# A minibinder against a DUF6916 protein, position by position

The starting design was a 63-residue minibinder with three helices, modelled against a surface made mostly of strands on a DUF6916 domain-containing protein from Pleioneaceae.

Starting design: QPFAFPSAAQEAKSIEEFLIIVADYFSVKLERFIERGGDEELVRRNLRERLEEARRILRRMEQ

Target: MEKFNYQTLKSMQGEKLTLKNSDDTQVELTVDEISTTQAHDDKREAFSVLLSGDKETPLAQGTYQINHQSFGEVSLFMSPNSETEYEIIINRELQE

Folding the sequences together gives this model.
Amino acid sequence: MEKFNYQTLKSMQGEKLTLKNSDDTQVELTVDEISTTQAHDDKREAFSVLLSGDKETPLAQGTYQINHQSFGEVSLFMSPNSETEYEIIINRELQE
Amino acid sequence: QPFAFPSAAQEAKSIEEFLIIVADYFSVKLERFIERGGDEELVRRNLRERLEEARRILRRMEQ
Repeated sequence: MEKFNYQTLKSMQGEKLTLKNSDDTQVELTVDEISTTQAHDDKREAFSVLLSGDKETPLAQGTYQINHQSFGEVSLFMSPNSETEYEIIINRELQE
Repeated sequence: QPFAFPSAAQEAKSIEEFLIIVADYFSVKLERFIERGGDEELVRRNLRERLEEARRILRRMEQ
């Protein structure tokens, strides 16, 4: 039962997520926008999560351990769009 | 759970699923580049790395 899903993240707009890299250094990013992508349909959940951070602490693209009470802990790839904006792109089949 | 690219593409069960995942990822990133302009070198480097990962995944599927 996957809690990192469109409805959960949509309800979290404005909330802060905690991210950890391999060094266990923690950073907070704010959930800005959640939107479905062109691959989204009744059999496939596909959406993008935009996150914002501090210009003084830029993050490289990579897989991060991401935590929030609403979904627990997940490891997901995140890529920067700018010095302050980051994106997680989900695409999965809904057969279960 | 492998829901985000590249893990999602790695777990694709068919070429069709792989293409859906990869095409969607790059369509979103293209849209972001058009909307933001951004640091072109950062975007180009990150997209190159993702394209190379997609090529590696495809080679494994051909085995």

Binder helix 2 lay across the strands, with Y25, V28 and K29 gathered around target I89. In the binder's N-terminal loop, F3 paired its backbone with that of target N91, while helix 3 met target Q61, F77 and P80. All structures and binding outcomes here were predicted by computation, and none was measured.

## Helix 3 and the N-terminal loop

The E49L mutant scored below the starting design, which remained the current lead. On helix 3, the glutamate had hydrogen-bonded to target Q61, whereas leucine, with no polar group, only grazed it. Losing that bond was a likely cost, though binder F3 also lost contact with target E2.

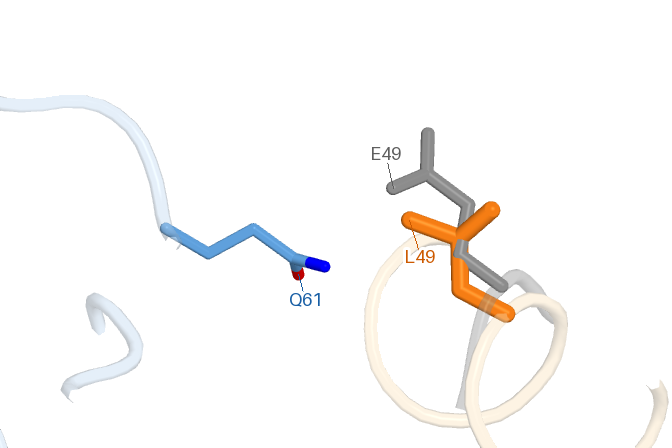
E49L beside target Q61, with the old side chain in gray, the new one in orange and the target in blue. These views use one predicted model apiece and draw its polar contacts as dashes; the discussion ignores those that don't recur across predictions.

A4S, in the N-terminal loop, was predicted to strengthen binding and was carried forward. Alanine had brushed target L76, F77, I89 and I90, and serine lay just as lightly against I89, I90 and N91. A small hydroxyl may suit the nearby polar backbone, but these contacts did not explain the gain.

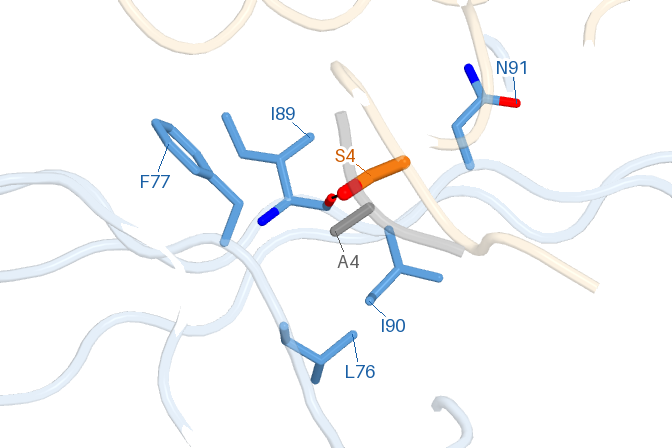
A4S among target L76, F77, I89, I90 and N91.

R50K, on helix 3, left predicted affinity about level with the current lead and was not kept. Lysine rested against target F77 as arginine had, plausibly because both offer an aromatic ring a long, positively charged chain.

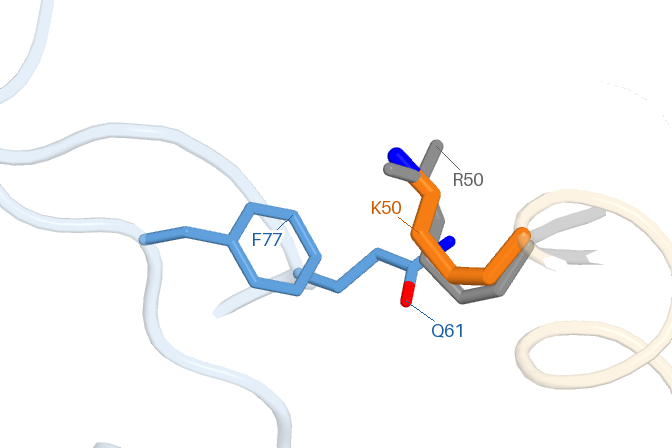
R50K with target Q61 and F77.

The calculation was likewise indifferent to V43N, on the same helix. Valine had leaned on target N81, while asparagine only skimmed P80 and N81, suggesting that this packing contributed little. Valine stayed.

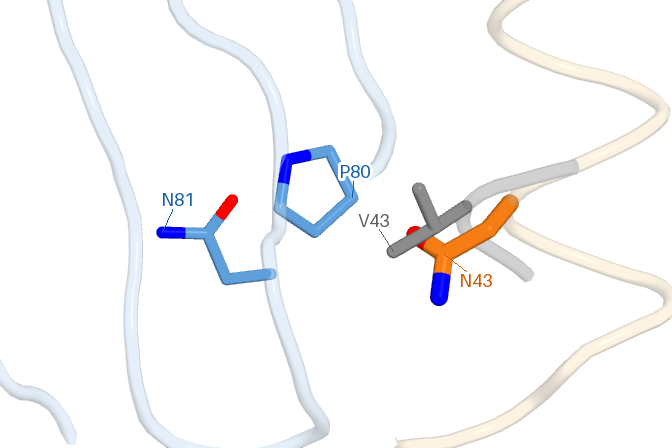
V43N next to target P80 and N81.

## Helix 2 and the start of helix 3

R32Y scored about the same as the current lead and was set aside. From helix 2, arginine had made a hydrogen bond to target S48 and a salt bridge to E87, and had touched L50. Tyrosine kept the L50 contact, reached target N81 and hydrogen-bonded to E85, so one polar attachment apparently compensated for the others.

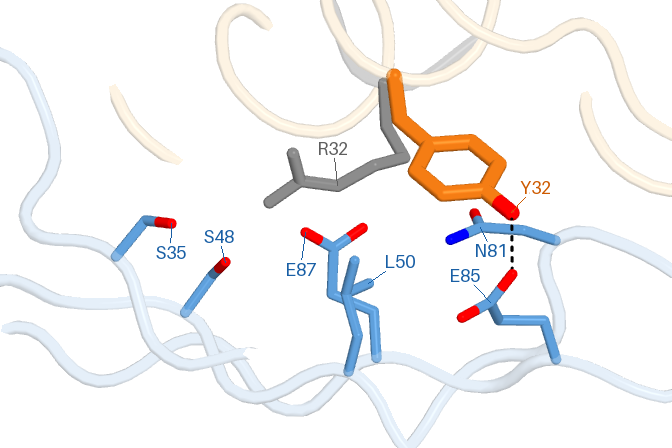
R32Y with target S48, L50, N81, E85 and E87.

One turn away, V28R made no clear difference to predicted binding and was not adopted. Arginine preserved valine's packing against target T37 and I89, adding a salt bridge to E87 and hydrogen bonds to S35, S48 and the T36 backbone. The cost of desolvating and ordering a long charged chain may have cancelled the benefit.

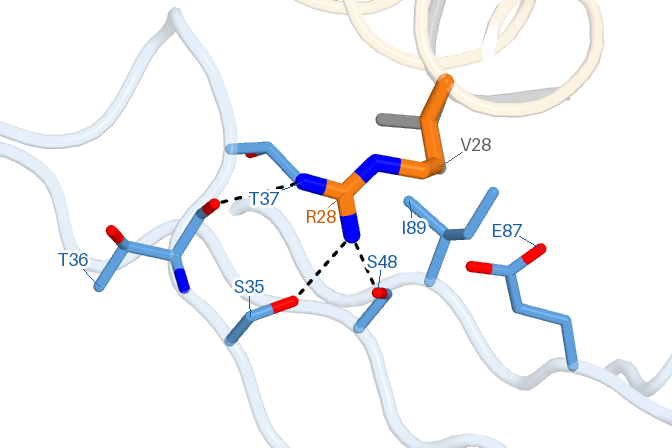
V28R amid target S35, T36, T37, S48, E87 and I89.

L42W, early in helix 3, was strongly disfavored by the calculation. Leucine had sat against target P80 and S82, but tryptophan found no stable contact, and the salt bridge from binder R36 to target E33 also disappeared. The indole was probably too bulky for this spot and disturbed the way the binder sat.

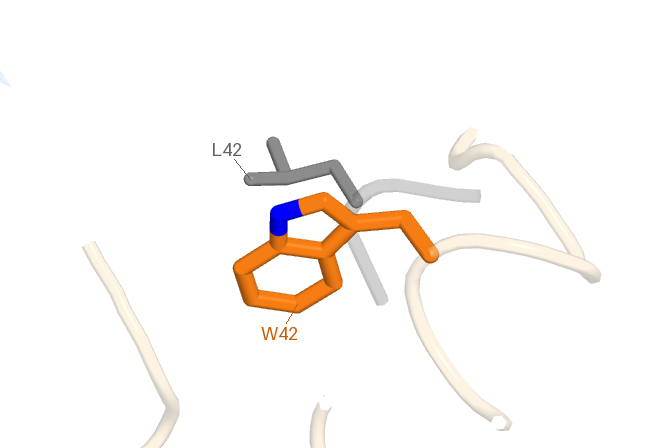
L42W, with the old binder laid onto the new pose and no target residue near enough to draw.

Predicted affinity was far lower with Y25T, in the middle of helix 2. Tyrosine had covered target I89 and hydrogen-bonded to S79, whereas threonine scarcely reached I89. Lost reach was the simplest explanation, although a β-branched residue also tends to suit a helix less well.

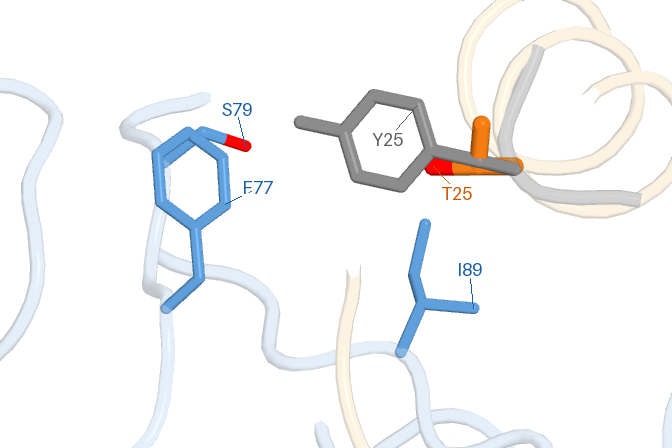
Y25T facing target F77, S79 and I89.

## Around target Q61 and S79

The R50S mutant scored above the current lead and replaced it. This helix 3 position gave up packing against target F77 for a hydrogen bond to Q61, and binder K29 settled against target S79. Since lysine had made no difference, a short, neutral, polar group seemed to fit better than a long cation. Binder E17 and I21 also gained packing on target R44 and N91, respectively, but had done so in neutral mutants too.

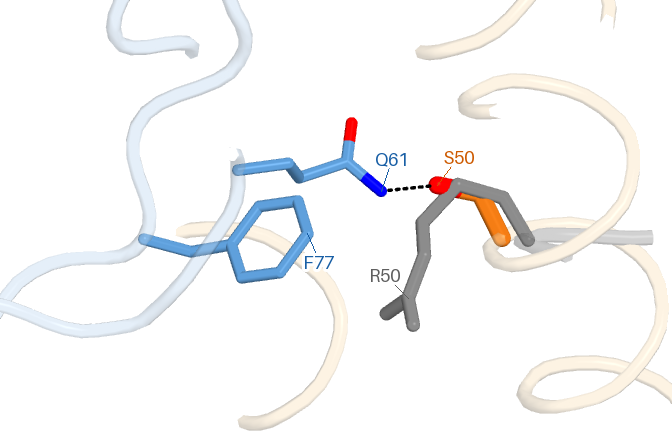
R50S with target Q61 and F77.

N46S, a turn earlier, was neither favored nor disfavored, and asparagine was retained. Both residues hydrogen-bonded to target Q61 through their backbone. Serine replaced asparagine's packing on Q61 with a side-chain hydrogen bond, apparently an even trade between compact polar residues.

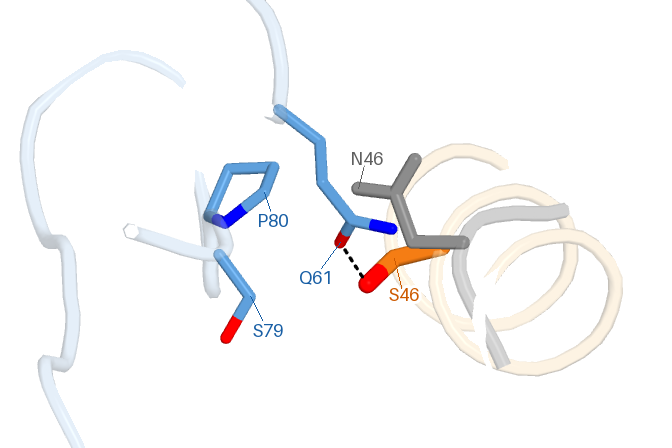
N46S near target Q61, S79 and P80.

K29D, on helix 2, was predicted to weaken binding greatly. Lysine had hydrogen-bonded to target S79 and N81 while lying along I89. Aspartate did neither and placed a negative charge near target E87, so repulsion probably compounded the lost contacts.

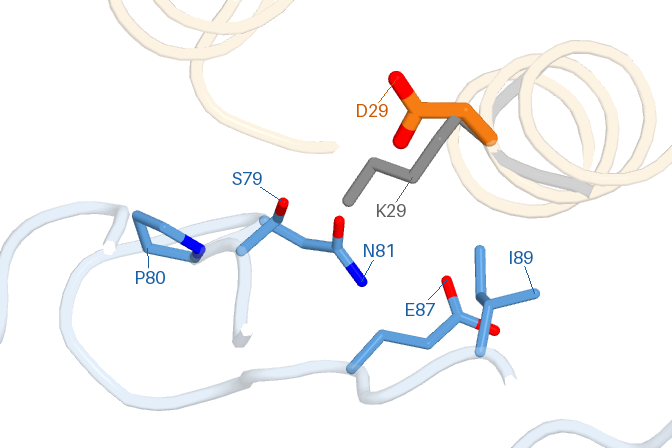
K29D with target S79, N81, E87 and I89.

N46K scored far below the current lead. Lysine held no lasting contact with the target, losing both the packing and the backbone hydrogen bond to Q61, and binder Y25 came away from target F77. Given that serine had been tolerated, the likely trouble was lysine's length or charge.

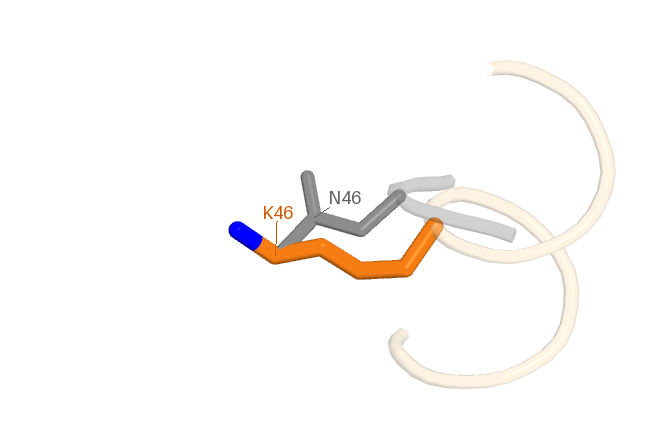
N46K, with the old binder superimposed on the new pose and no target residue close enough to show.

## The target's chain ends and the loop at A39

With F3Y, predicted affinity was essentially unchanged, and phenylalanine stayed. Either ring in this binder loop lay against target E2, I90 and R92, with the backbone paired to N91. Tyrosine added a hydrogen bond to target E2 and contacts with F4 and L76, but the shared ring and backbone seemed sufficient.

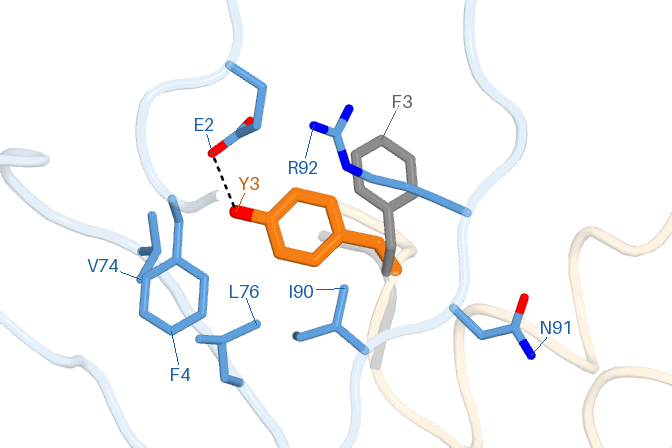
F3Y among target E2, F4, L76, I90, N91 and R92.

The calculation disfavored K13M, in the loop before helix 2. Lysine had formed a salt bridge with target E93, while methionine, similar in length but uncharged, found no steady partner. The charge probably mattered, although contacts along helix 2 also shifted, and binder D24 lost its bond to the backbone of target A39.

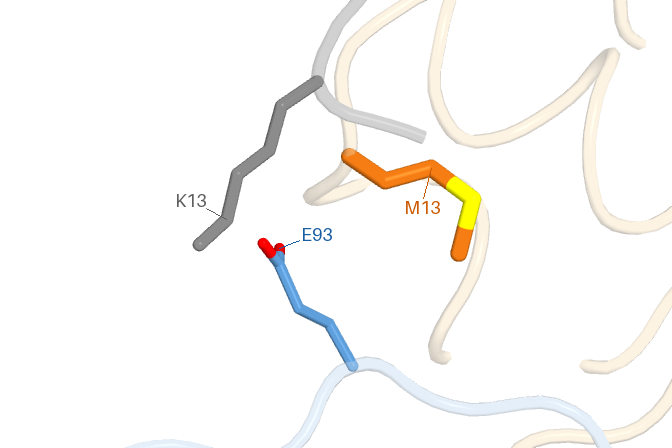
K13M beside target E93.

D24N, on helix 2, scored on a par with the current lead and was not taken up. Asparagine reproduced aspartate's hydrogen bonds to target T37 and the A39 backbone, suggesting that shape and polarity counted for more than charge. The bridge from binder K13 to target E93 vanished here too, a reason not to blame that bridge alone for the K13M result.

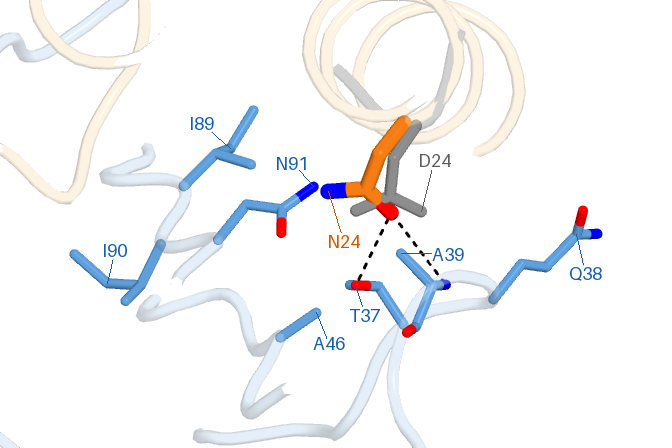
D24N with target T37, Q38, A39 and N91.

## The flanks of the interface

E49N had no appreciable effect on predicted binding, so glutamate remained on helix 3. Its hydrogen bond to target Q61 gave way to a faint touch, as it had with leucine. That bond alone therefore could not readily explain E49L. Polarity may have been what counted, though the two substitutions were made in different leads.

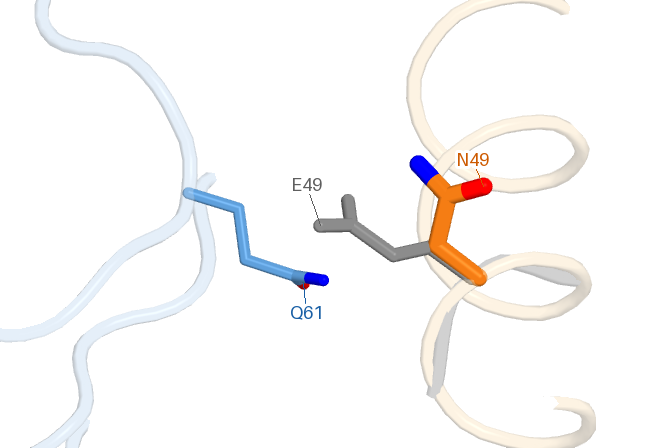
E49N next to target Q61.

A8Q, on helix 1, lowered predicted affinity. Glutamine pressed against target N91, which alanine had hardly reached, but binder D39 and V43 lost their hold on target N81. The larger residue may have tilted the binder, gaining contact at one side at the expense of the other.

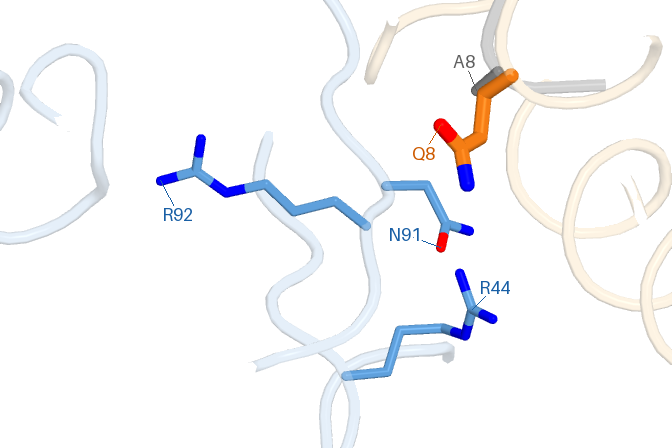
A8Q near target R44, N91 and R92.

At the end of helix 2, R36S was predicted to weaken binding. Arginine had formed salt bridges with target E33 and E85 and rested on L50, while serine made no persistent contact. Binder D39 and V43 again parted from target N81. This acidic patch appeared to need a long, positive side chain.

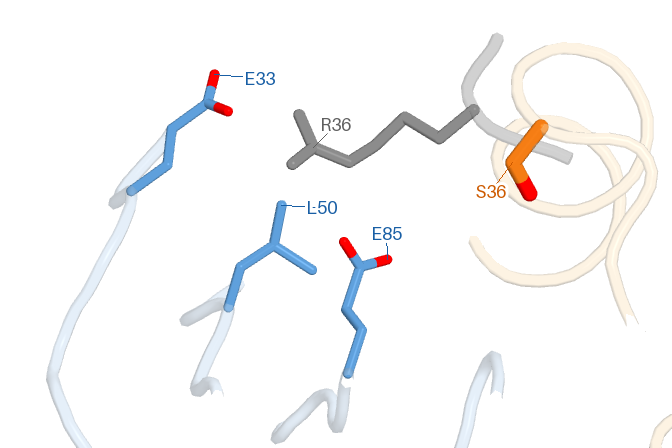
R36S with target E33, L50 and E85.

P2N, in the N-terminal loop, was favored by the calculation and was kept. Proline had made no stable contact, whereas asparagine hydrogen-bonded to the backbone of target S75 and lay against L76. Binder S4 also came to rest on target F77. The new amide, perhaps helped by a backbone freed from proline's ring, seemed to seat the loop more closely.

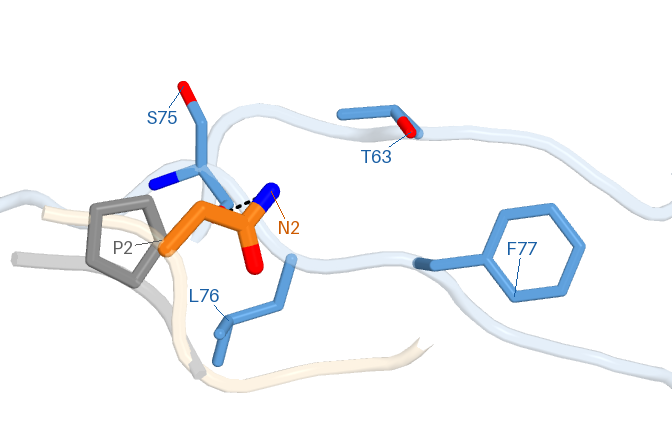
P2N alongside target T63, S75, L76 and F77.

## The interface as a whole

The best design was A4S+R50S+P2N, which scored far above the start and had a confidently predicted interface. In that model, binder S4 also hydrogen-bonded to the backbone of target F77.

Final design: QNFSFPSAAQEAKSIEEFLIIVADYFSVKLERFIERGGDEELVRRNLRESLEEARRILRRMEQ

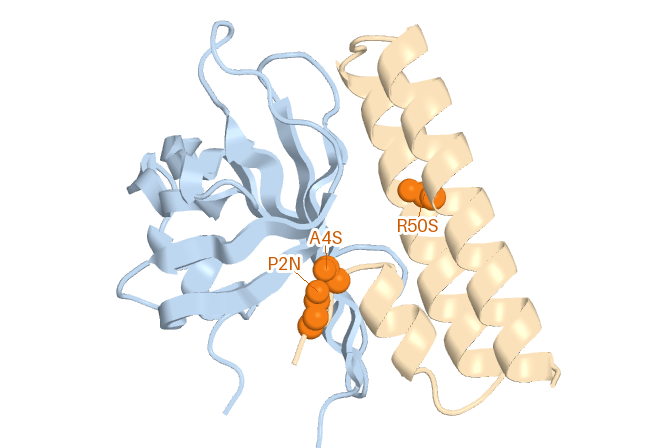
The final complex, with the target in pale blue, the binder in pale orange and side chains that differ from the start as orange spheres.

At the center of the interface, the predictions favored a large aromatic residue at binder position 25, over target I89, and long cations at 29 and 36, facing target S79 and N81 and the acidic pair E33 and E85. They also preferred leucine at binder position 42, a compact polar residue at 46, a small one at 8 and lysine at 13. The gains came from small, neutral, polar residues on the flanks: binder N2 and S4 along the target strand from S75 to F77, and binder S50 at target Q61.

Binder position 3 accepted either aromatic residue tried, and 24 and 49 accepted an acid or an amide. Positions 28, 32 and 43 tolerated quite different side chains, and extra contacts did not by themselves raise predicted affinity. The predictions argued most strongly against a bulky ring at 42, a long cation at 46, a short side chain at 25 and an acid at 29, close to target E87.